Biochemist: The target is a BURP domain-containing protein from flowering plants, with this sequence: MKLHFMKVTPTTAFVPREAADSIPFSSDKLPEILERFSVKPGSVEASAMNQTLKACEDPAAAGERRYCATSLESMVDFATASLGTRDVQVASTEAGAGATAEQVYTVAADAERLAAGKKVACHARPYAYAVFYCHVARSSRAYVVPLVGENGAKVGGVAICHADTSGWNPRHVAFKLLKVKPGTVSICHFLPQDHVVWAPRG

The starting design is an 82-residue minibinder: MKKIIEAVKVKESDLDFDFLDDDFDLEDLNGQNDFIFKNEPDLKDYSEKIKMNYDESEEEIEEKQQYFRSIKKYLKENGLDK

A model of the two together, with the target as the first chain:
């Protein structure tokens, strides 16, 4: 199934935990949610919100490894509980002016490696307010990499690398796009700016 | 003599929404997302070259980065930024 994605609006923001906890977060309550946020039923925005709710409700994602954070406070609570410490750091890709151009980047300074072990990765989802899908990542290496592009654009890129892909689903999009088989190479990615990574401070 | 790493941007048309992968972060993506590449580079080697293609506007990048600024502000206000 291919869906048209909701455009990110400039006014989408976190709501305080108390307010978020008072709002239903369920696909069977979507009409009430749409009315509260003045989102037109049947719109692209409403469809994207429903898709977010469905993804958060998927029982295959139930358990301690995944969480849809509907507030900043609940995201921090999930991250600290999952990592077993409140002494945490957070990293996200920060791109400066000029980073919209396709270009070659070079490493401008030593990368900072985040603490080994578990990480919590959170990705913004299309919704009426800031909602993040969070996932526990158990065996990845994560870095903050200073990059400089050909046009002088500066990017603090968050990279995550997976050394052992032998256990991944062979239908995973990364194998198709990179034309590799599971377990044959490490796979790395630079995260978009609406991902954040939580790690122990060290 | 290092080759340029051709990072591939995951696009909406590349996504398969019919399954979840329980151990890889890309399964939760519904739009333009990561730049993926094979083989871990030496990130301390200043000769490493990585080609990346952002196709968002400057306004879209700035809006996405506001989430991170809000998170950092919250951590500072609650004594969690040390």
């Amino acid at each position: 199934m291919k869906l048209h994605f909701m455009k990110v609006t400039p006014t989408t923001a976190f709501v305080p935990r108390e307010a978020a906890d008072s709002i239903p977060f369920s696909s069977d309550k979507l009409p009430e949610i749409l009315e509260r946020f003045s989102v037109k039923p049947g719109s692209v925005e409403a469809s994207a919100m429903n898709q977010t709710l469905k993804a958060c409700e998927d029982p295959a994602a139930a358990g301690e490894r995944r969480y849809c954070a509907t507030s900043l406070e609940s995201m921090v609570d999930f991250a600290t509980a999952s990592l077993g410490t409140r002494d945490v750091q957070v990293a996200s890709t920060e791109a400066g002016a000029g980073a919209t151009a396709e270009q070659v980047y070079t490493v401008a300074a030593d990368a900072e490696r985040l603490a080994a072990g578990k990480k919590v990765a959170c990705h913004a989802r299309p919704y009426a307010y800031a909602v993040f899908y969070c996932h526990v990542a158990r065996s990845s290496r994560a870095y903050v990499v200073p990059l400089v592009g050909e046009n002088g654009a500066k990017v603090g890129g968050v990279a995550i690398c997976h050394a052992d892909t032998s256990g991944w689903n062979p239908r995973h999009v990364a194998f198709k796009l990179l034309k590799v088989k599971p377990g044959t190479v490490s796979i790395c990615h630079f995260l978009p700016q609406d991902h954040v990574v939580w790690a122990p401070r060290g | 003599m290092k080759k340029i790493i051709e990072a591939v941007k995951v696009k909406e048309s590349d996504l398969d929404f019919d399954f979840l992968d329980d151990d890889f972060d890309l399964e939760d993506l519904n739009g333009q997302n990561d730049f993926i590449f094979k083989n871990e580079p030496d990130l301390k080697d200043y000769s490493e070259k990585i080609k990346m293609n952002y196709d968002e506007s400057e306004e879209e990048i700035e809006e996405k980065q506001q989430y991170f600024r809000s998170i950092k502000k919250y951590l500072k206000e609650n004594g969690l930024d040390k």

How does it sit?

Structural biologist: Spread widely across the target. Binder strands pair with the target's backbone around Cys188 to Phe190 and Gln103 to Tyr105, while the binder's second helix lies against the target's Phe14, Val90 and Trp198. All structures and outcomes here are computed, reflecting how a prediction model rates each variant's interface, and none is measured.

Biochemist: Taking that design as the baseline, would E40Y make the complex more or less stable?

Structural biologist: The binder's Glu40 forms a salt bridge with the target's Arg141, hydrogen-bonds to Tyr143 and Ser186, and rests against Cys161 and Cys188. The prediction is far less stable. Tyrosine only grazes Ser186, and the binder shifts. A bulky, neutral ring probably cannot replace a carboxylate at this polar site.

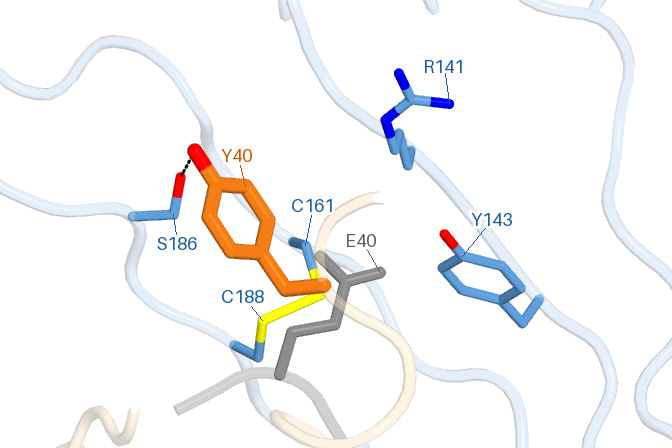
E40Y beside the target's Arg141, Tyr143 and Ser186, with the old side chain gray, the new one orange and target residues blue. Each close-up shows one of several predicted models, with close polar atoms joined by dashes; a bond that most other predictions lack is treated as absent in the text.

Biochemist: Would you expect F24K to destabilise the complex?

Structural biologist: Phe24, in the binder's first helix, lies against the target's Trp168 and His172. No, stability likely stays the same. Lysine leaves both and just brushes the target's Glu64, so that aromatic contact seems dispensable.

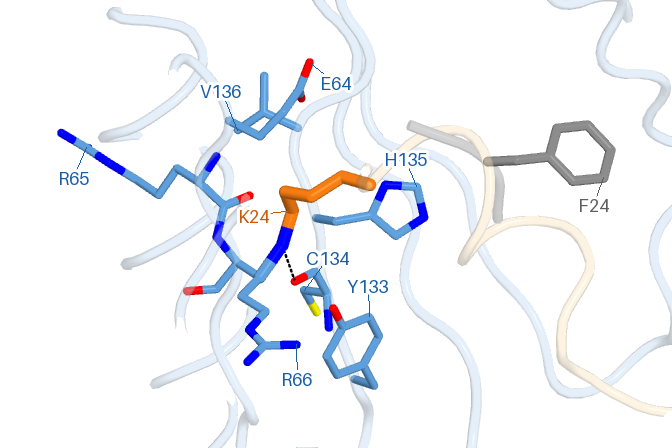
F24K with the target's Glu64, Arg65 and His135.

Biochemist: What would you expect from K82Y, at the binder's tail?

Structural biologist: Lys82 lightly touches the target's Asp87 and Arg201. Expect weaker binding, likely. Tyrosine skims Val90 and Arg201, and elsewhere the binder's Asp34 loses the target's His189. The faint local contacts don't explain the drop.

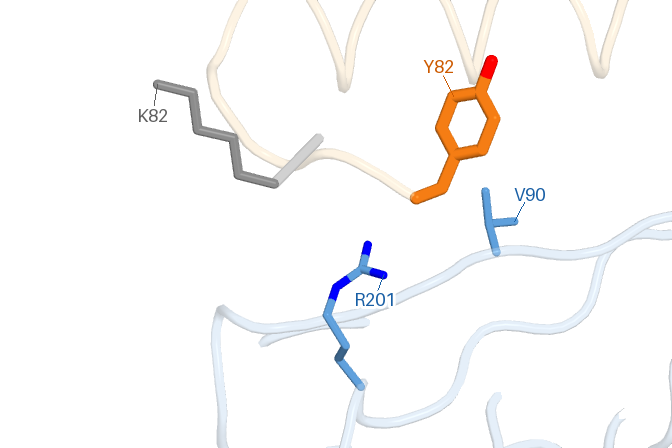
K82Y with the target's Val90 and Arg201.

Biochemist: With L75I, is the complex more or less stable?

Structural biologist: Leu75, in the second helix, meets the target's Val76, Val90 and Trp198. About equally stable, by prediction. Isoleucine keeps Val90 and Trp198, suggesting that this greasy patch accepts a differently branched side chain.

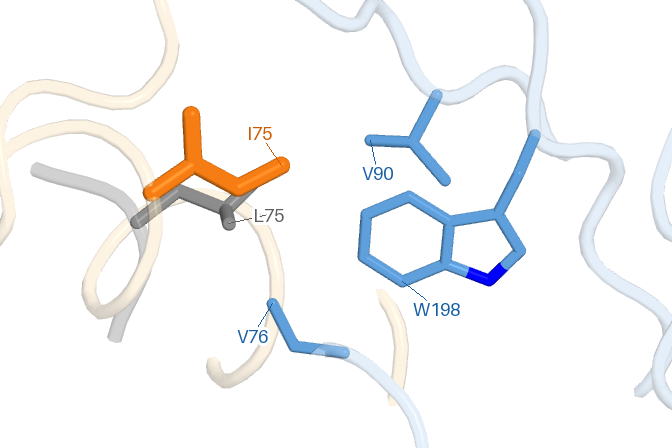
L75I with the target's Val76, Val90 and Trp198.

Biochemist: Would E48H destabilise it?

Structural biologist: Glu48 is a loop residue skirting the target's Tyr105, Thr106 and Val107. No, stability is probably unchanged. Histidine skirts them just as lightly, so the charge seems to matter little.

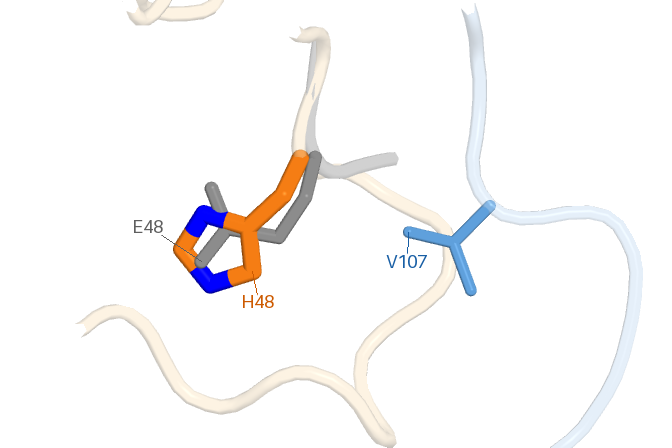
E48H beside the target's Val107.

Biochemist: What should E63Y do to binding?

Structural biologist: Glu63, in the second helix, only grazes the target's Thr9. Expect roughly unchanged binding. Tyrosine finds no lasting partner, so there was apparently little to lose and nothing gained.

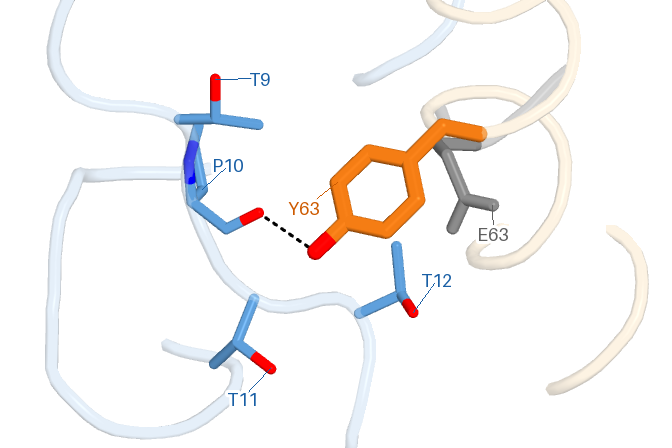
E63Y near the target's Thr9 to Thr12.

Biochemist: And next door, K64E: more or less stable?

Structural biologist: Lys64 rests against the target's Gln193 and Asp194. Less stable, in the model. Glutamate holds no consistent contact, and the binder shifts. Repulsion from Asp194 is a plausible cause.

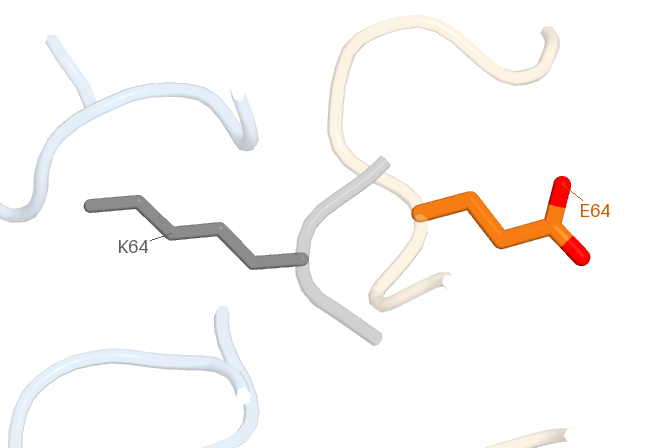
K64E, with no target residue close enough to be drawn.

Biochemist: Would you expect L43F to destabilise the complex?

Structural biologist: Leu43 sits in a loop, against the target's Tyr143 and Val145. No, the complex is likely stabilised, and this variant becomes the baseline. Phenylalanine keeps both, reaches Ala111, Ala159 and Phe190, and gains a backbone hydrogen bond with Ala111. The ring appears to fill a hydrophobic pocket that leucine only partly occupied.

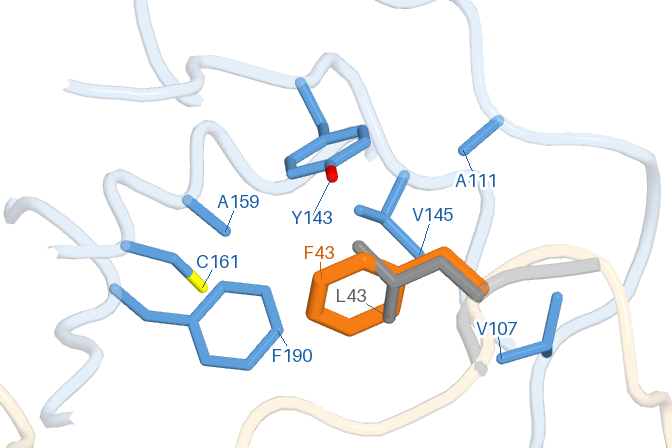
L43F among the target's Ala111, Tyr143, Val145, Ala159 and Phe190.

Biochemist: What would you expect on adding E27V?

Structural biologist: Glu27, in a loop, brushes the target's Arg66 and His135. Binding is predicted to stay about level. Valine makes no persistent contact, and those light touches were presumably worth little.

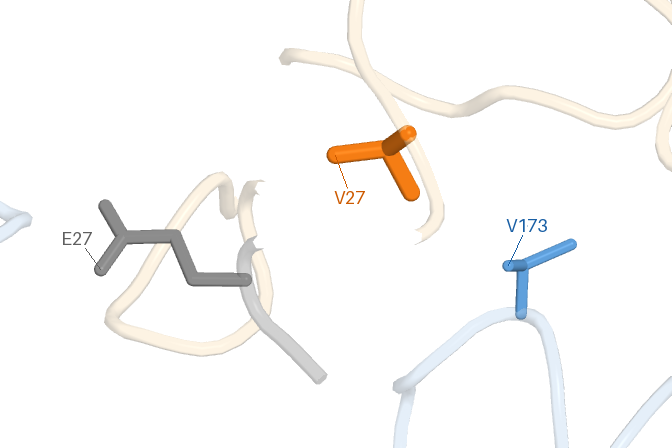
E27V with the target's Val173.

Biochemist: Would E63P leave the complex more or less stable?

Structural biologist: In this baseline, Glu63 forms a salt bridge with the target's Lys7. Far less stable, the model says. Proline hardly touches Lys7, and distant contacts with the target's Val104 and Leu177 are lost. Tyrosine was tolerated here, and E27V lost the same bridge at no evident cost, so the likelier cause is proline distorting the helix.

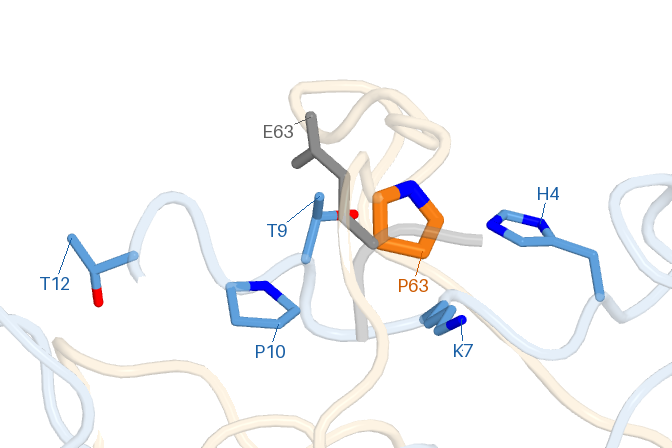
E63P near the target's His4, Lys7 and Thr9.

Biochemist: Is D22T destabilising?

Structural biologist: Asp22, in the first helix, hydrogen-bonds to the target's Arg65 through a backbone group. No, stability likely holds. Threonine has no regular partner, which suggests that bond carries little weight.

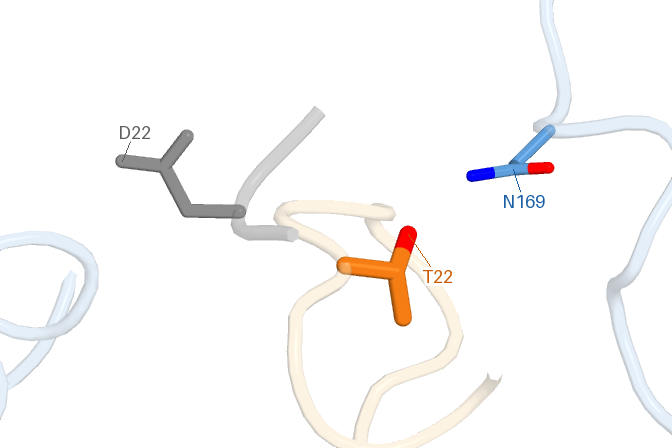
D22T with the target's Asp-free neighbour Asn169.

Biochemist: How would binding respond to N30P?

Structural biologist: Asn30, in a loop, makes only glancing contact with the target's His123 and Tyr133. Expect stronger binding, probably, and the edit joins L43F in the baseline. Proline nestles against Trp168, His172 and His189, with a backbone hydrogen bond to His172. Its ring suits aromatic faces, and its rigidity may steady the loop.

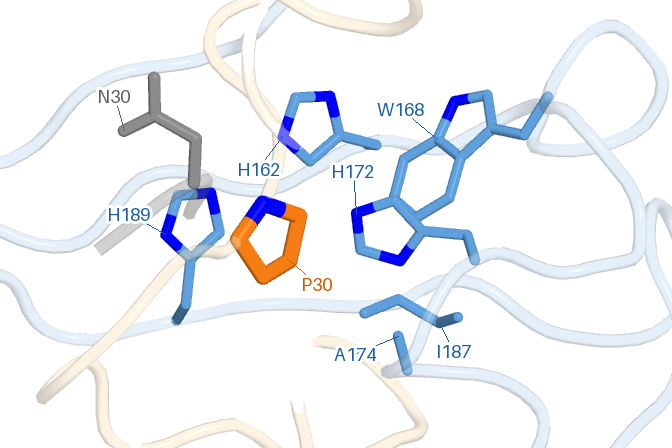
N30P among the target's Trp168, His172 and His189.

Biochemist: With K82E, more or less stable?

Structural biologist: Lys82 now forms a salt bridge with the target's Asp87 and leans on Arg201. The model has it about equally stable. Glutamate gives up the bridge and just skims Arg201. Positive charge thus seems unnecessary here, and its loss is a poor explanation for the tyrosine result.

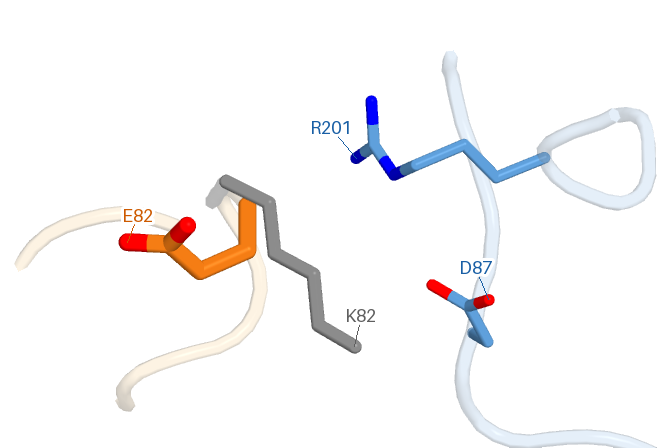
K82E with the target's Asp87 and Arg201.

Biochemist: Would E58D destabilise the complex?

Structural biologist: Glu58, in the second helix, touches the target's Thr100. No, stability likely stays put. The shorter aspartate only grazes the loop from Ala97 to Thr100, so reach seems unimportant.

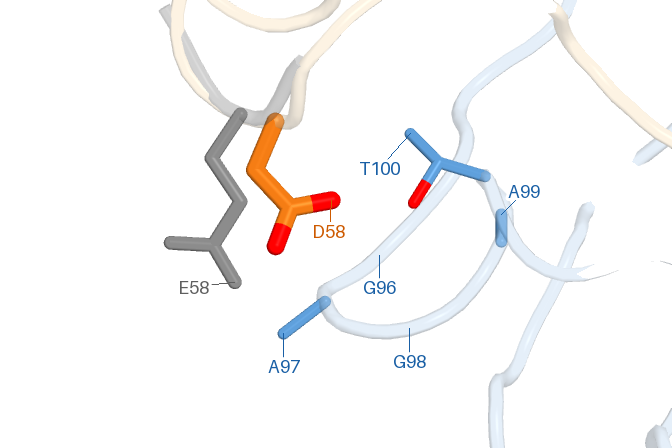
E58D beside the target's Gly96 to Thr100.

Biochemist: What would you expect from Q32E?

Structural biologist: Gln32, in a loop, is just within reach of the target's Pro192. Expect much the same binding. Glutamate keeps that faint contact, and its charge apparently finds no partner.

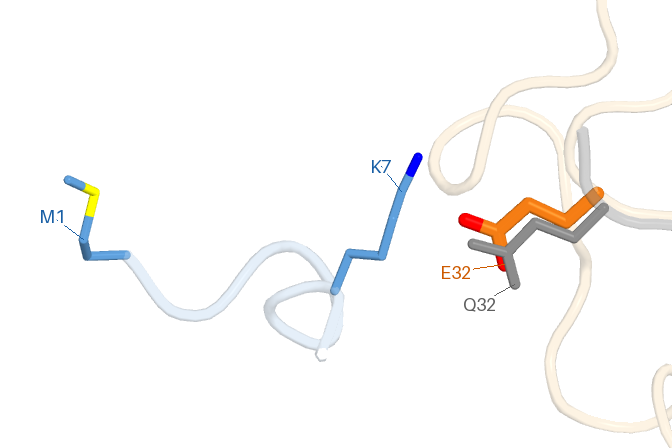
Q32E with the target's Met1 and Lys7.

Biochemist: Would F43P make the complex more or less stable?

Structural biologist: Phe43 occupies the target's pocket around Tyr143, Val145 and Phe190, and pairs with the backbone of Ala111. The prediction is much less stable. Proline retains only a light touch on Ala111. It lacks a backbone NH and is probably too short for a pocket that even leucine could reach.

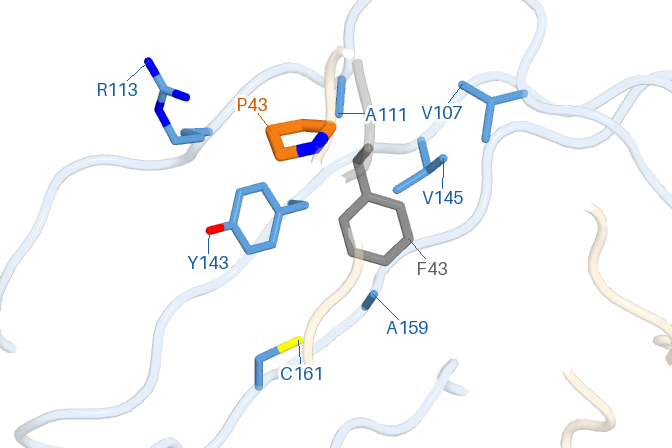
F43P with the target's Ala111, Tyr143, Val145 and Ala159.

Biochemist: Would you expect L75M to be destabilising?

Structural biologist: Leu75 currently contacts the target's Val76 and Trp198. No, stability is likely unchanged. Methionine keeps Trp198 and trades Val76 for Val90. As with isoleucine, a similarly sized hydrophobic side chain seems sufficient.

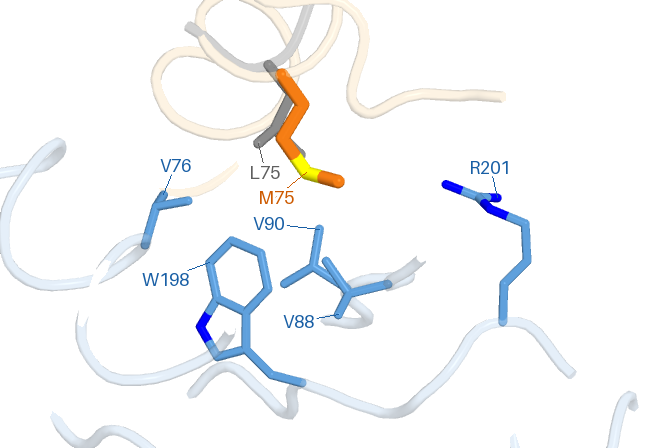
L75M with the target's Val76, Val90 and Trp198.

Biochemist: And what would K49E do to binding?

Structural biologist: Lys49, on the binder's third strand, lies against the target's Val104. Expect little change. Glutamate does likewise, probably because the contact uses the side chain's hydrocarbon stem rather than its charged tip.

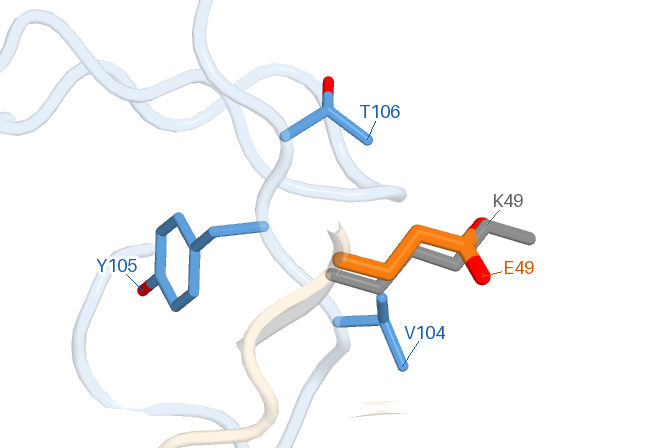
K49E beside the target's Val104, Tyr105 and Thr106.

Biochemist: Which design comes out best?

Structural biologist: N30P+L43F, whose interface is confidently modelled and predicted to be far better than the starting one. Its sequence is: MKKIIEAVKVKESDLDFDFLDDDFDLEDLPGQNDFIFKNEPDFKDYSEKIKMNYDESEEEIEEKQQYFRSIKKYLKENGLDK

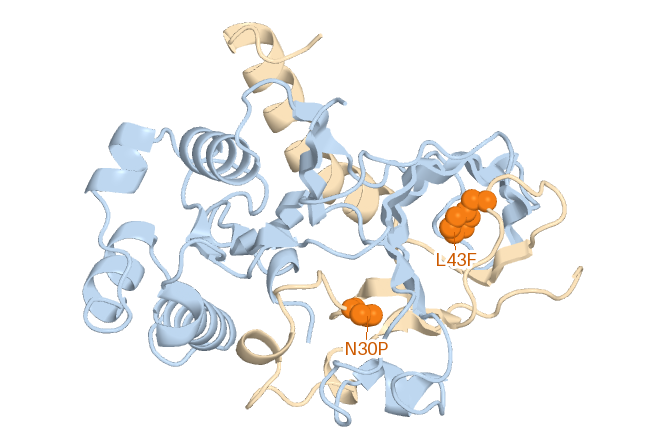
The final complex, with the target pale blue, the binder pale orange and the side chains changed by N30P+L43F as orange spheres.

Biochemist: So what does this target want from a binder?

Structural biologist: The predictions favor an acid at binder position 40, facing the target's Arg141 and Tyr143; a large hydrophobic ring at 43, filling the pocket by Val145 and Phe190; and proline at 30, against Trp168, His172 and His189. Lysine is preferred to glutamate at 64, near the target's Asp194, while leucine, isoleucine and methionine all serve at 75.

The modelled interface also rests on the binder's paired strands, around Phe35 to Phe37 and Ile50 to Met52, and on its helical Tyr67, Phe68 and Ile71, though no variant tests them. Edits to lightly touching residues mostly change little.

The predictions argue against tyrosine at 40 or 82, an acid at 64, and proline at 43 or 63. Proline's value depends on its setting: it is favored in a loop facing the target's aromatic rings, and disfavored within the helix or where a pocket needs filling.